A binder for this site on ribosome hibernation promoting factor, from Betaproteobacteria, has to satisfy the backbone hydrogen-bonding groups of an exposed β-strand while accommodating a mixed set of side chains. Hydrophobic residues lie along the strand, with acidic groups to one side and a helix rich in lysine and arginine to the other.

Target sequence: MKIIIHGHHLEVTAAIKAHLNDKLELIKKHFHEIIQINVSLLVDKTQEKEHRQTAELSIHILGKDLFSQAHHQDLYLAIDAAVQKLDKQILKLKERTKNHHLPLHPKHKLDNFAGLNL

Starting binder sequence: SLSRRTRRFLRRLRRRLRRLLRLARRVGDPRIARLLRAFGRAVGRQFPGLNVEIDPDADTFVIEPTADIDDIPRLTRLLRRVERQVRRVAAAN

The predicted pose of the binder on its target:
Amino acid sequence: MKIIIHGHHLEVTAAIKAHLNDKLELIKKHFHEIIQINVSLLVDKTQEKEHRQTAELSIHILGKDLFSQAHHQDLYLAIDAAVQKLDKQILKLKERTKNHHLPLHPKHKLDNFAGLNL
Amino acid sequence: SLSRRTRRFLRRLRRRLRRLLRLARRVGDPRIARLLRAFGRAVGRQFPGLNVEIDPDADTFVIEPTADIDDIPRLTRLLRRVERQVRRVAAAN
């Protein structure tokens, strides 16, 4: 499995890499089919100080693209939260694959926002 | 196996959904979250080979293709429409 880590205006230290590898190991144990996980770490200065550290995770699994993100004042806690969200998505996807469904085709014709919508 | 055209578009869709989700979080207006969920539903209705689930409260999305996208220009116009609506709400904040 390949983990690609990109930092936007922050140094990706060995400690950050080790933390990411430890957390992503749990996801790897759930799904051996994972080929690559893309990680983006950044400071989003448009947020309040308590939520500026940002971790984004992107993965391709079972023919699907999954994305999660989290914000915190502590980058390590942002990583933990983003990984937890991704793990939940993968588990949800695994359960849906085991339970056969009719194709996802919403019957509703209209969505609106202020009367002008798609 | 998806065509090269479909794979290229899905990479672009992923990038644009990522930007929209960041904007939804940054602005915090529930109308943006409703627009993103509506986009996902509209895709499901109009493009049977593509499911897009967007959960702005969880800051997640899933893109599930099961067939090539028959009308990429039409889906592009749908995406652009929701982006304009989201930008309009964001500008009002």
């Amino acid at each position: 499995m390949k983990i690609i880590i990109h930092g936007h205006h922050l140094e990706v230290t060995a400690a950050i890499k080790a933390h990411l590898n430890d957390k992503l190991e749990l996801i790897k144990k759930h799904f051996h089919e994972i080929i690559q996980i893309n990680v983006s770490l950044l400071v989003d200065k448009t947020q309040e100080k308590e939520h500026r550290q940002t971790a984004e995770l992107s993965i391709h699994i079972l023919g699907k693209d999954l994305f999660s993100q989290a914000h915190h004042q502590d980058l390590y806690l942002a990583i933990d939260a983003a990984v937890q969200k991704l793990d939940k998505q993968i588990l949800k996807l695994k359960e849906r694959t085991k339970n056969h469904h009719l194709p996802l085709h919403p019957k509703h014709k209209l969505d609106n926002f202020a009367g002008l919508n798609l | 196996s998806l065509s090269r055209r479909t794979r290229r578009f899905l990479r672009r869709l992923r990038r644009r959904l990522r930007r929209l989700l960041r904007l939804a979080r940054r602005v915090g207006d529930p109308r943006i979250a409703r627009l993103l969920r509506a986009f996902g539903r509209a895709v499901g209705r109009q493009f049977p080979g593509l499911n897009v689930e967007i959960d702005p409260d969880a800051d997640t999305f899933v893109i599930e293709p099961t067939a090539d996208i028959d009308d990429i220009p039409r889906l592009t116009r749908l995406l652009r429409r929701v982006e304009r609506q989201v930008r309009r709400v964001a500008a009002a904040n």

All structures and binding outcomes here come from calculation, with none measured by experiment.

In the starting model, strand 2 of the 93-residue minibinder runs along the target strand: binder D59, F61 and I63 form backbone hydrogen bonds with target Q69, F67 and D65, respectively. Binder helix 1 covers target F67 and offers arginines to target E56, while acidic binder residues face the basic target helix. Mutations always refer to the binder, and each design is made from and compared with the parent, the best design up to that point.

## Design 1

What does R41E, a charge reversal in helix 2, do to predicted binding?

The ranking hardly moves, and the parent stays. Binder R41 forms a salt bridge with target D111, whereas E41 has no lasting partner. New packing of binder A42 and R81 against target L118 and L116, respectively, may compensate, or the bridge may simply be worth little.

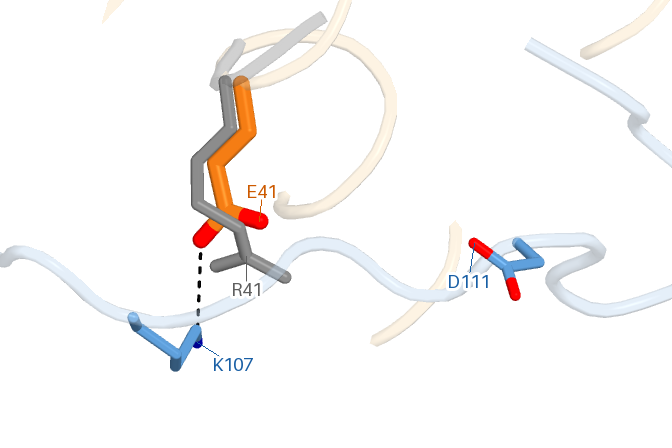
R41E is shown with target K107 and D111, with the old side chain gray, the new one orange and target residues blue. These views use one predicted model apiece and draw its polar contacts as dashes; only those that persist from model to model count as bonds in the text.

## Design 2

How does V62I/L78Q/V89A, spanning strand 2 and helix 3, compare with the parent?

It ranks about level and is not kept. Binder I62 rests against target L66 as valine did, Q78 gives up the leucine's contact with target L118, and position 89 stays out of the interface. The pose shifts and the salt bridges to target D111 disappear, which suggests that contacts with the target's C-terminal tail are dispensable.

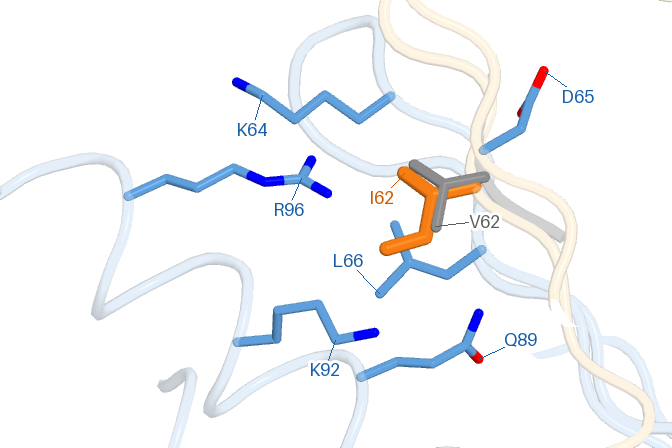
V62I is shown with target K64, D65, L66, Q89, K92 and R96.

## Design 3

What follows from R22Y/R26S/V62H, in helix 1 and strand 2?

The result is a large predicted loss, so the parent stands. In the parent, binder R22 pairs with target E56, R26 touches target T46, and V62 meets target L66. The variant cannot be placed reliably, leaving its contacts unknown. Losing a salt bridge or crowding the paired strands with histidine could each be responsible.

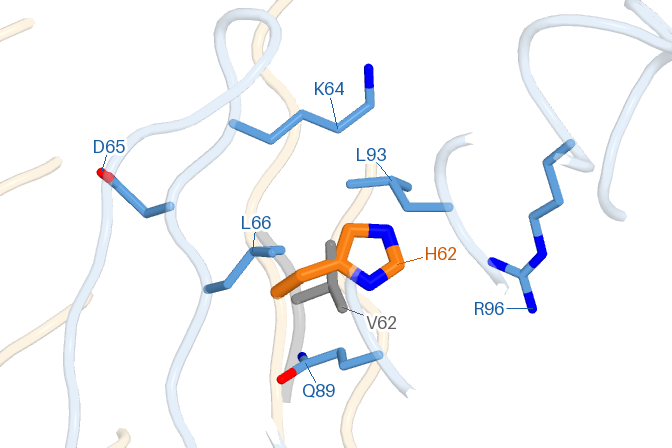
V62H is shown with target K64, D65, L66, Q89, L93 and R96.

## Design 4

Where does V62A, alone in strand 2, rank?

It ranks higher and becomes the parent. Where valine leaned on target L66, alanine only grazes target D65, L66 and Q89, and binder R25 gains a hydrogen bond to target H71. Although valine generally suits β-strands better, a smaller side chain here may let the two proteins settle together more comfortably.

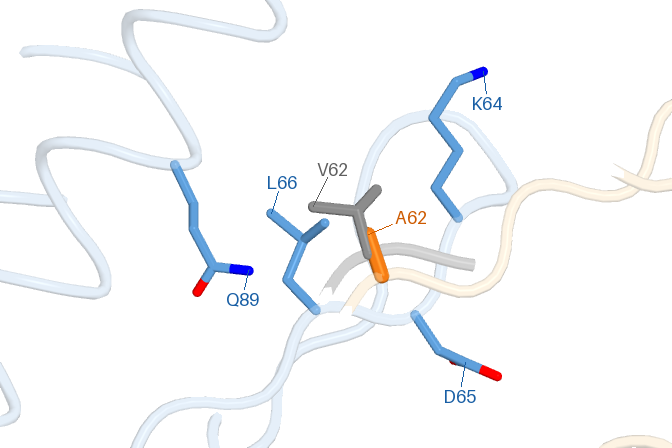
V62A is shown with target K64, D65, L66 and Q89.

## Design 5

How does the calculation treat R37Q/R41E/L75A, in helices 2 and 3?

It finds no real difference, and the mutations are set aside. Binder positions 37 and 75 have no persistent target contact before or after. Binder E41 lies against target L110, which arginine only brushed, but this closer approach to the tail brings no evident benefit.

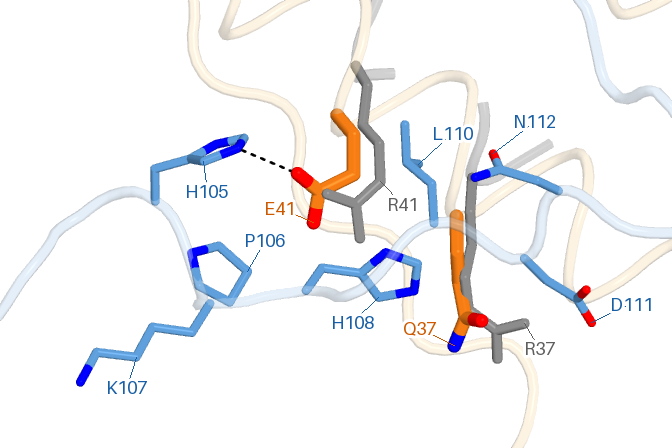
R41E and R37Q are shown with target residues including K107, H108, L110 and D111.

## Design 6

Does D29N, which removes a charge from a binder loop, alter the prediction?

The prediction is essentially unchanged, as is the parent. Neither aspartate nor the similarly sized asparagine engages the target, so this charge appears to matter little to the interface.

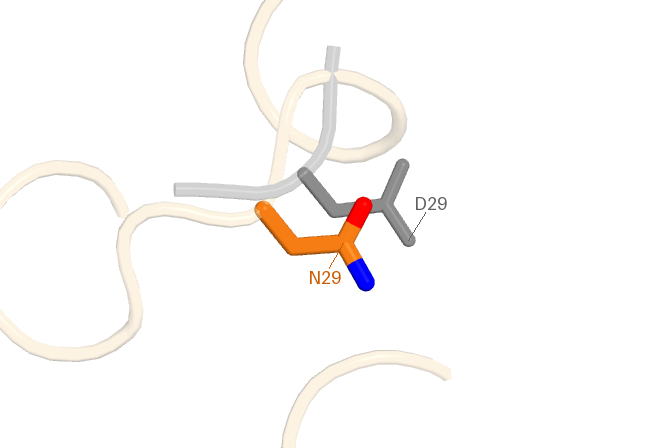
D29N is shown, with no target residue near enough to be drawn.

## Design 7

What is the effect of R18K/F61I/V82H, spread over helix 1, strand 2 and helix 3?

The combination is predicted to impair binding and is dropped. Binder K18 retains the salt bridge to target E56 and the packing against target F67. Binder I61 preserves the phenylalanine's backbone hydrogen bonds and also touches target F67, while position 82 remains unengaged.

The pose shifts, but such similar contacts do not explain the loss. Isoleucine may replace an aromatic ring poorly, though that mutation is not isolated.

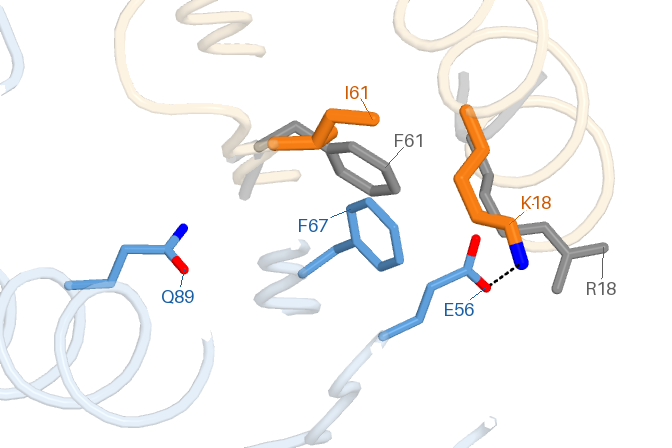
F61I and R18K are shown with target E56, F67 and Q89.

## Design 8

How does V82D fare, with an acid replacing a hydrophobic residue in helix 3?

It comes out roughly even with the parent, which is retained. Neither side chain holds a contact with the target. The hydrogen bond from binder R25 to target H71 disappears without apparent cost, so that bond alone probably does not explain the predicted gain from V62A.

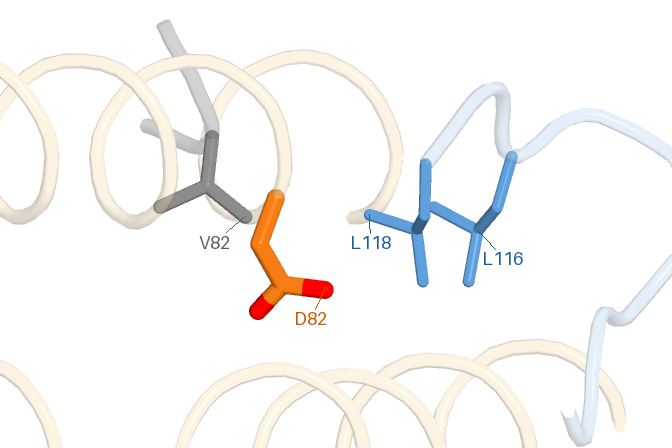
V82D is shown with target L116 and L118.

## Design 9

What happens when R31E reverses a charge in helix 2?

Predicted binding holds steady, and the mutation is not carried forward. Binder position 31 has no stable target partner with either charge, which plausibly accounts for its tolerance.

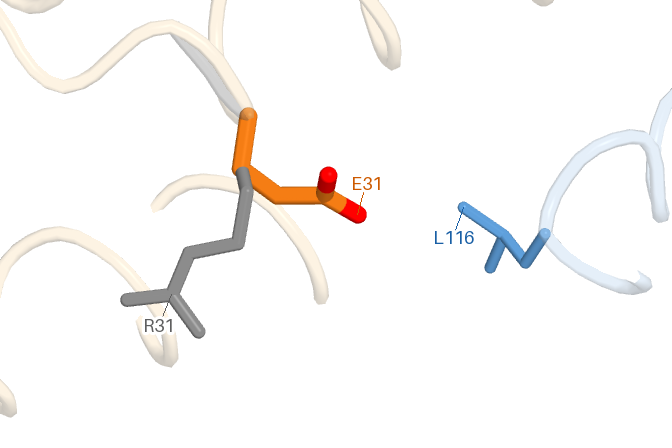
R31E is shown with target L116, with the old binder laid onto the new pose.

## Design 10

How does R22M/F39R/E64N, in helix 1, helix 2 and strand 2, affect the ranking?

It is strongly disfavored by the calculation and is discarded. No dependable pose emerges. The mutations remove the charges behind the parent's salt bridges from binder R22 to target E56 and from binder E64 to target R96. Binder F39 has no regular target contact, but arginine there might disturb the binder's own fold. These possible causes cannot be separated.

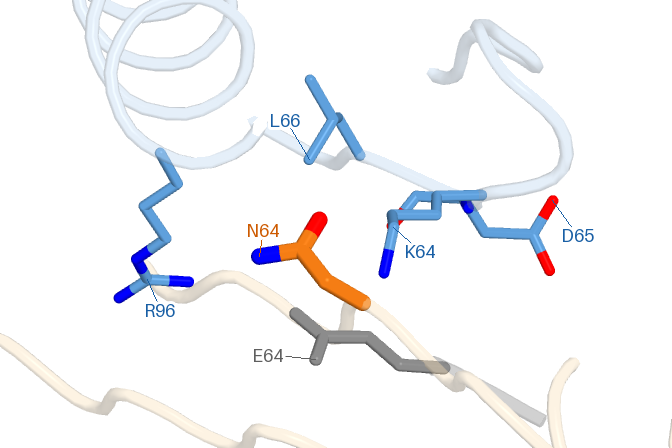
E64N is shown with target K64, D65, L66 and R96.

## Design 11

What comes of N51R, which adds a positive charge to strand 1?

There is neither a predicted gain nor a loss, so the parent remains. Asparagine makes no sustained contact, whereas the longer arginine lies against target R96. The added packing and the repulsion between like charges may roughly cancel.

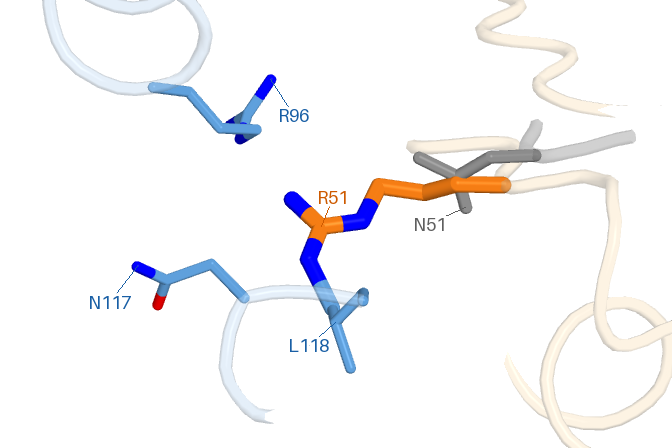
N51R is shown with target R96, N117 and L118.

## Design 12

Where does N51R/P56D/L75A, altering strand 1, a loop and helix 3, stand against the parent?

It brings a large predicted gain and becomes the parent, with A62 retained. Binder R51 again meets target R96, while positions 56 and 75 have no steady contact before or after. The pose shifts: binder R14 and R22 gain packing against target D65 and E56, respectively, and the backbone of binder L21 bonds to target Q69. Binder R18 loses its salt bridge to target E56, and the hydrogen bonds from binder R25 to target H71 and binder A58 to target K85 also go.

N51R alone was neutral, as was the earlier combination containing L75A. Replacing proline might relax the loop and reseat the binder, but P56D is not tested alone, so the credit belongs to the set.

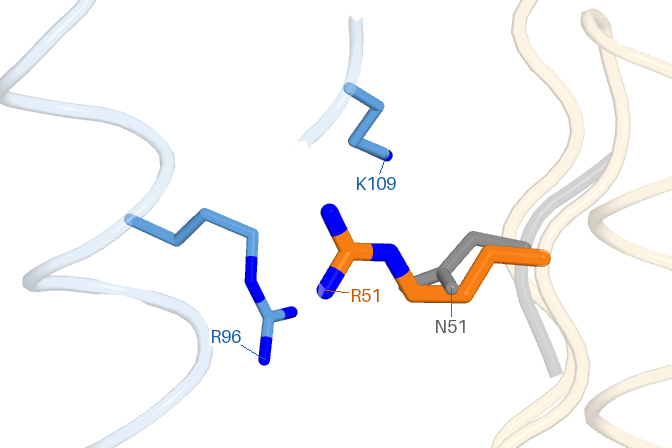
N51R is shown with target R96 and K109.

## Design 13

Does R51K, exchanging one basic residue for another in strand 1, make a difference?

The two rank about equally, and arginine stays. Lysine keeps a positive charge near target R96 but no longer packs against it, suggesting that this packing is not what sustains the parent's advantage.

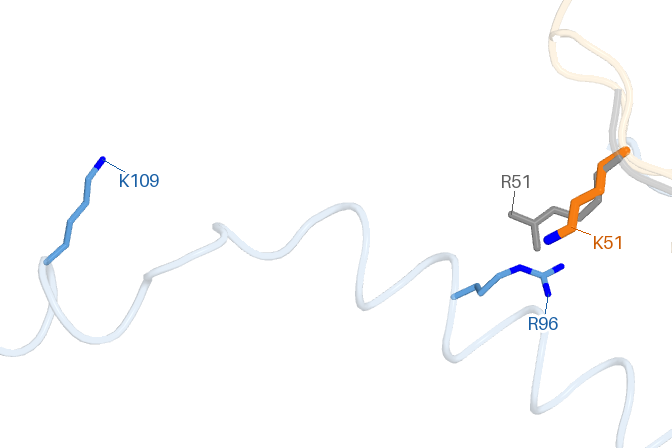
R51K is shown with target R96 and K109.

## Design 14

What does the calculation make of R25A/D59V/A62V, in helix 1, a loop and strand 2?

This design ranks far lower and is rejected. In the parent, binder R25 forms salt bridges with target D44 and E56, hydrogen bonds with target T54 and Q69, and lies against target H71. Alanine touches only target H51. Binder V59 keeps the backbone bond to target Q69 but cannot replace the aspartate's salt bridge to target K85, and V62 now meets target K64.

As the pose shifts, binder R14 and R26 lose their salt bridges, although R18 regains one. Dismantling the polar network probably contributes, but no single mutation can be blamed.

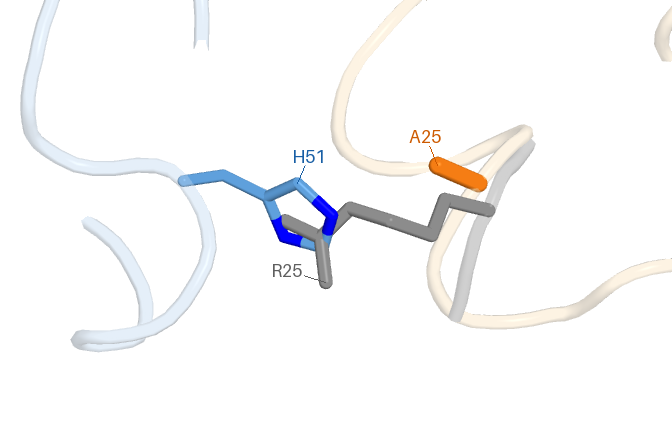
R25A is shown with target H51, with the old binder laid onto the new pose.

## Design 15

How does R41E in helix 2 behave on the current parent?

It is neutral in the calculation and is not adopted. In this pose, neither arginine nor glutamate maintains a target contact, supporting the inference that the original bridge to target D111 was incidental.

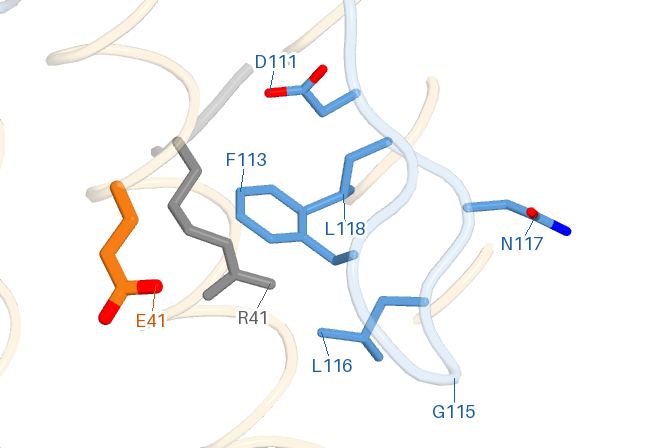
R41E is shown with target residues including D111, F113, L116 and L118.

## Design 16

What is predicted for R18E, a charge reversal in helix 1?

Modelled binding is about the same, and the parent is kept. Glutamate lies against target F67 as arginine does, presumably through the methylene groups that both possess. Binder R18 has no salt bridge to lose in this parent, and the loss of the one between binder R14 and target D65 is tolerated.

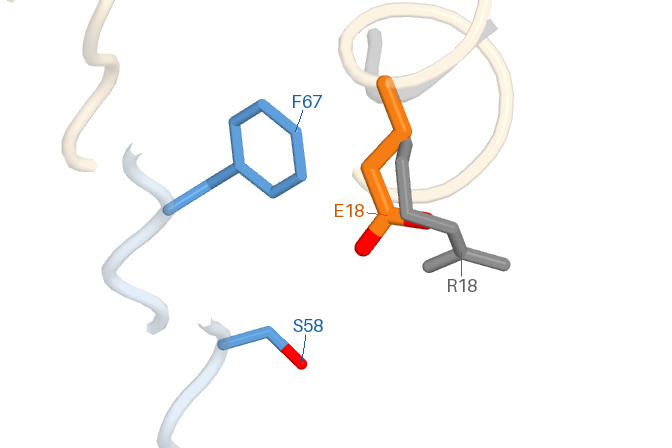
R18E is shown with target S58 and F67.

## Design 17

How does R41E/R51N/A62V, in helix 2 and both strands, compare?

It is disfavored by the calculation, leaving the parent in place. Binder N51 loses touch with target R96, V62 presses on target L66 again, and E41 meets target L110. The shifted pose adds tail packing and a salt bridge from binder E64 to target K64, yet these do not rescue it. Since R41E alone is neutral, the reversions are the likelier cause, consistent with the earlier preference for alanine over valine at binder position 62.

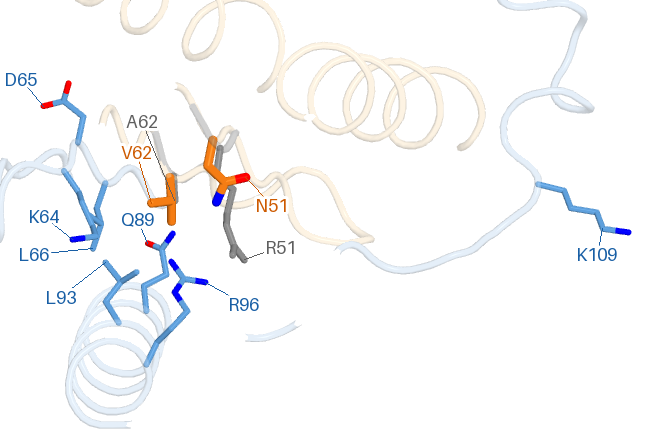
A62V and R51N are shown with target residues including K64, L66, Q89 and R96.

## Design 18

What results from R34D, which puts a short acid into helix 2?

The ranking is effectively tied, so the parent continues. Neither residue forms a lasting contact with the target, and there is no evident interaction for the reversed charge to disrupt.

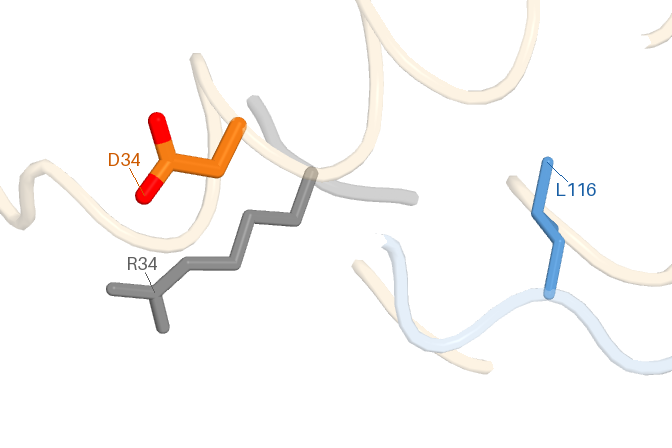
R34D is shown with target L116.

## What this target wants from a binder

The best design overall is design 12, which carries N51R/P56D/V62A/L75A. It ranks far higher than the start, and its interface is predicted with confidence.

Final binder sequence: SLSRRTRRFLRRLRRRLRRLLRLARRVGDPRIARLLRAFGRAVGRQFPGLRVEIDDDADTFAIEPTADIDDIPRATRLLRRVERQVRRVAAAN

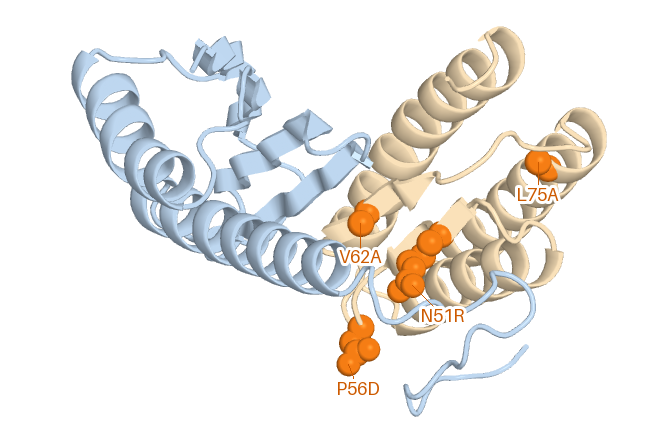
The final complex is shown with the target pale blue, the binder pale orange and the side chains that differ from the start as orange spheres.

The predictions favor a binder that pairs with the target strand through the backbone of positions 59, 61 and 63, with a small alanine at position 62. Binder L21 and F61 supply hydrophobic cover for target F67, and T60 fits against target S68, K85 and Q89.

On either side, the favored design matches charges. Binder arginines 22, 25 and 26 reach target E56 and D44, while acidic binder residues 53, 59 and 64 meet target K85, K92 and R96. N51R/P56D/L75A is favored as a group, with lysine also acceptable at position 51.

The predictions argue against combinations that strip charge from binder positions 22, 25, 26, 59 or 64, or replace binder F39 or F61, although each of these warnings rests on several mutations made together. Charge changes at binder positions 29, 31, 34 and 41, and extra contacts with the target's tail, offer little predicted benefit.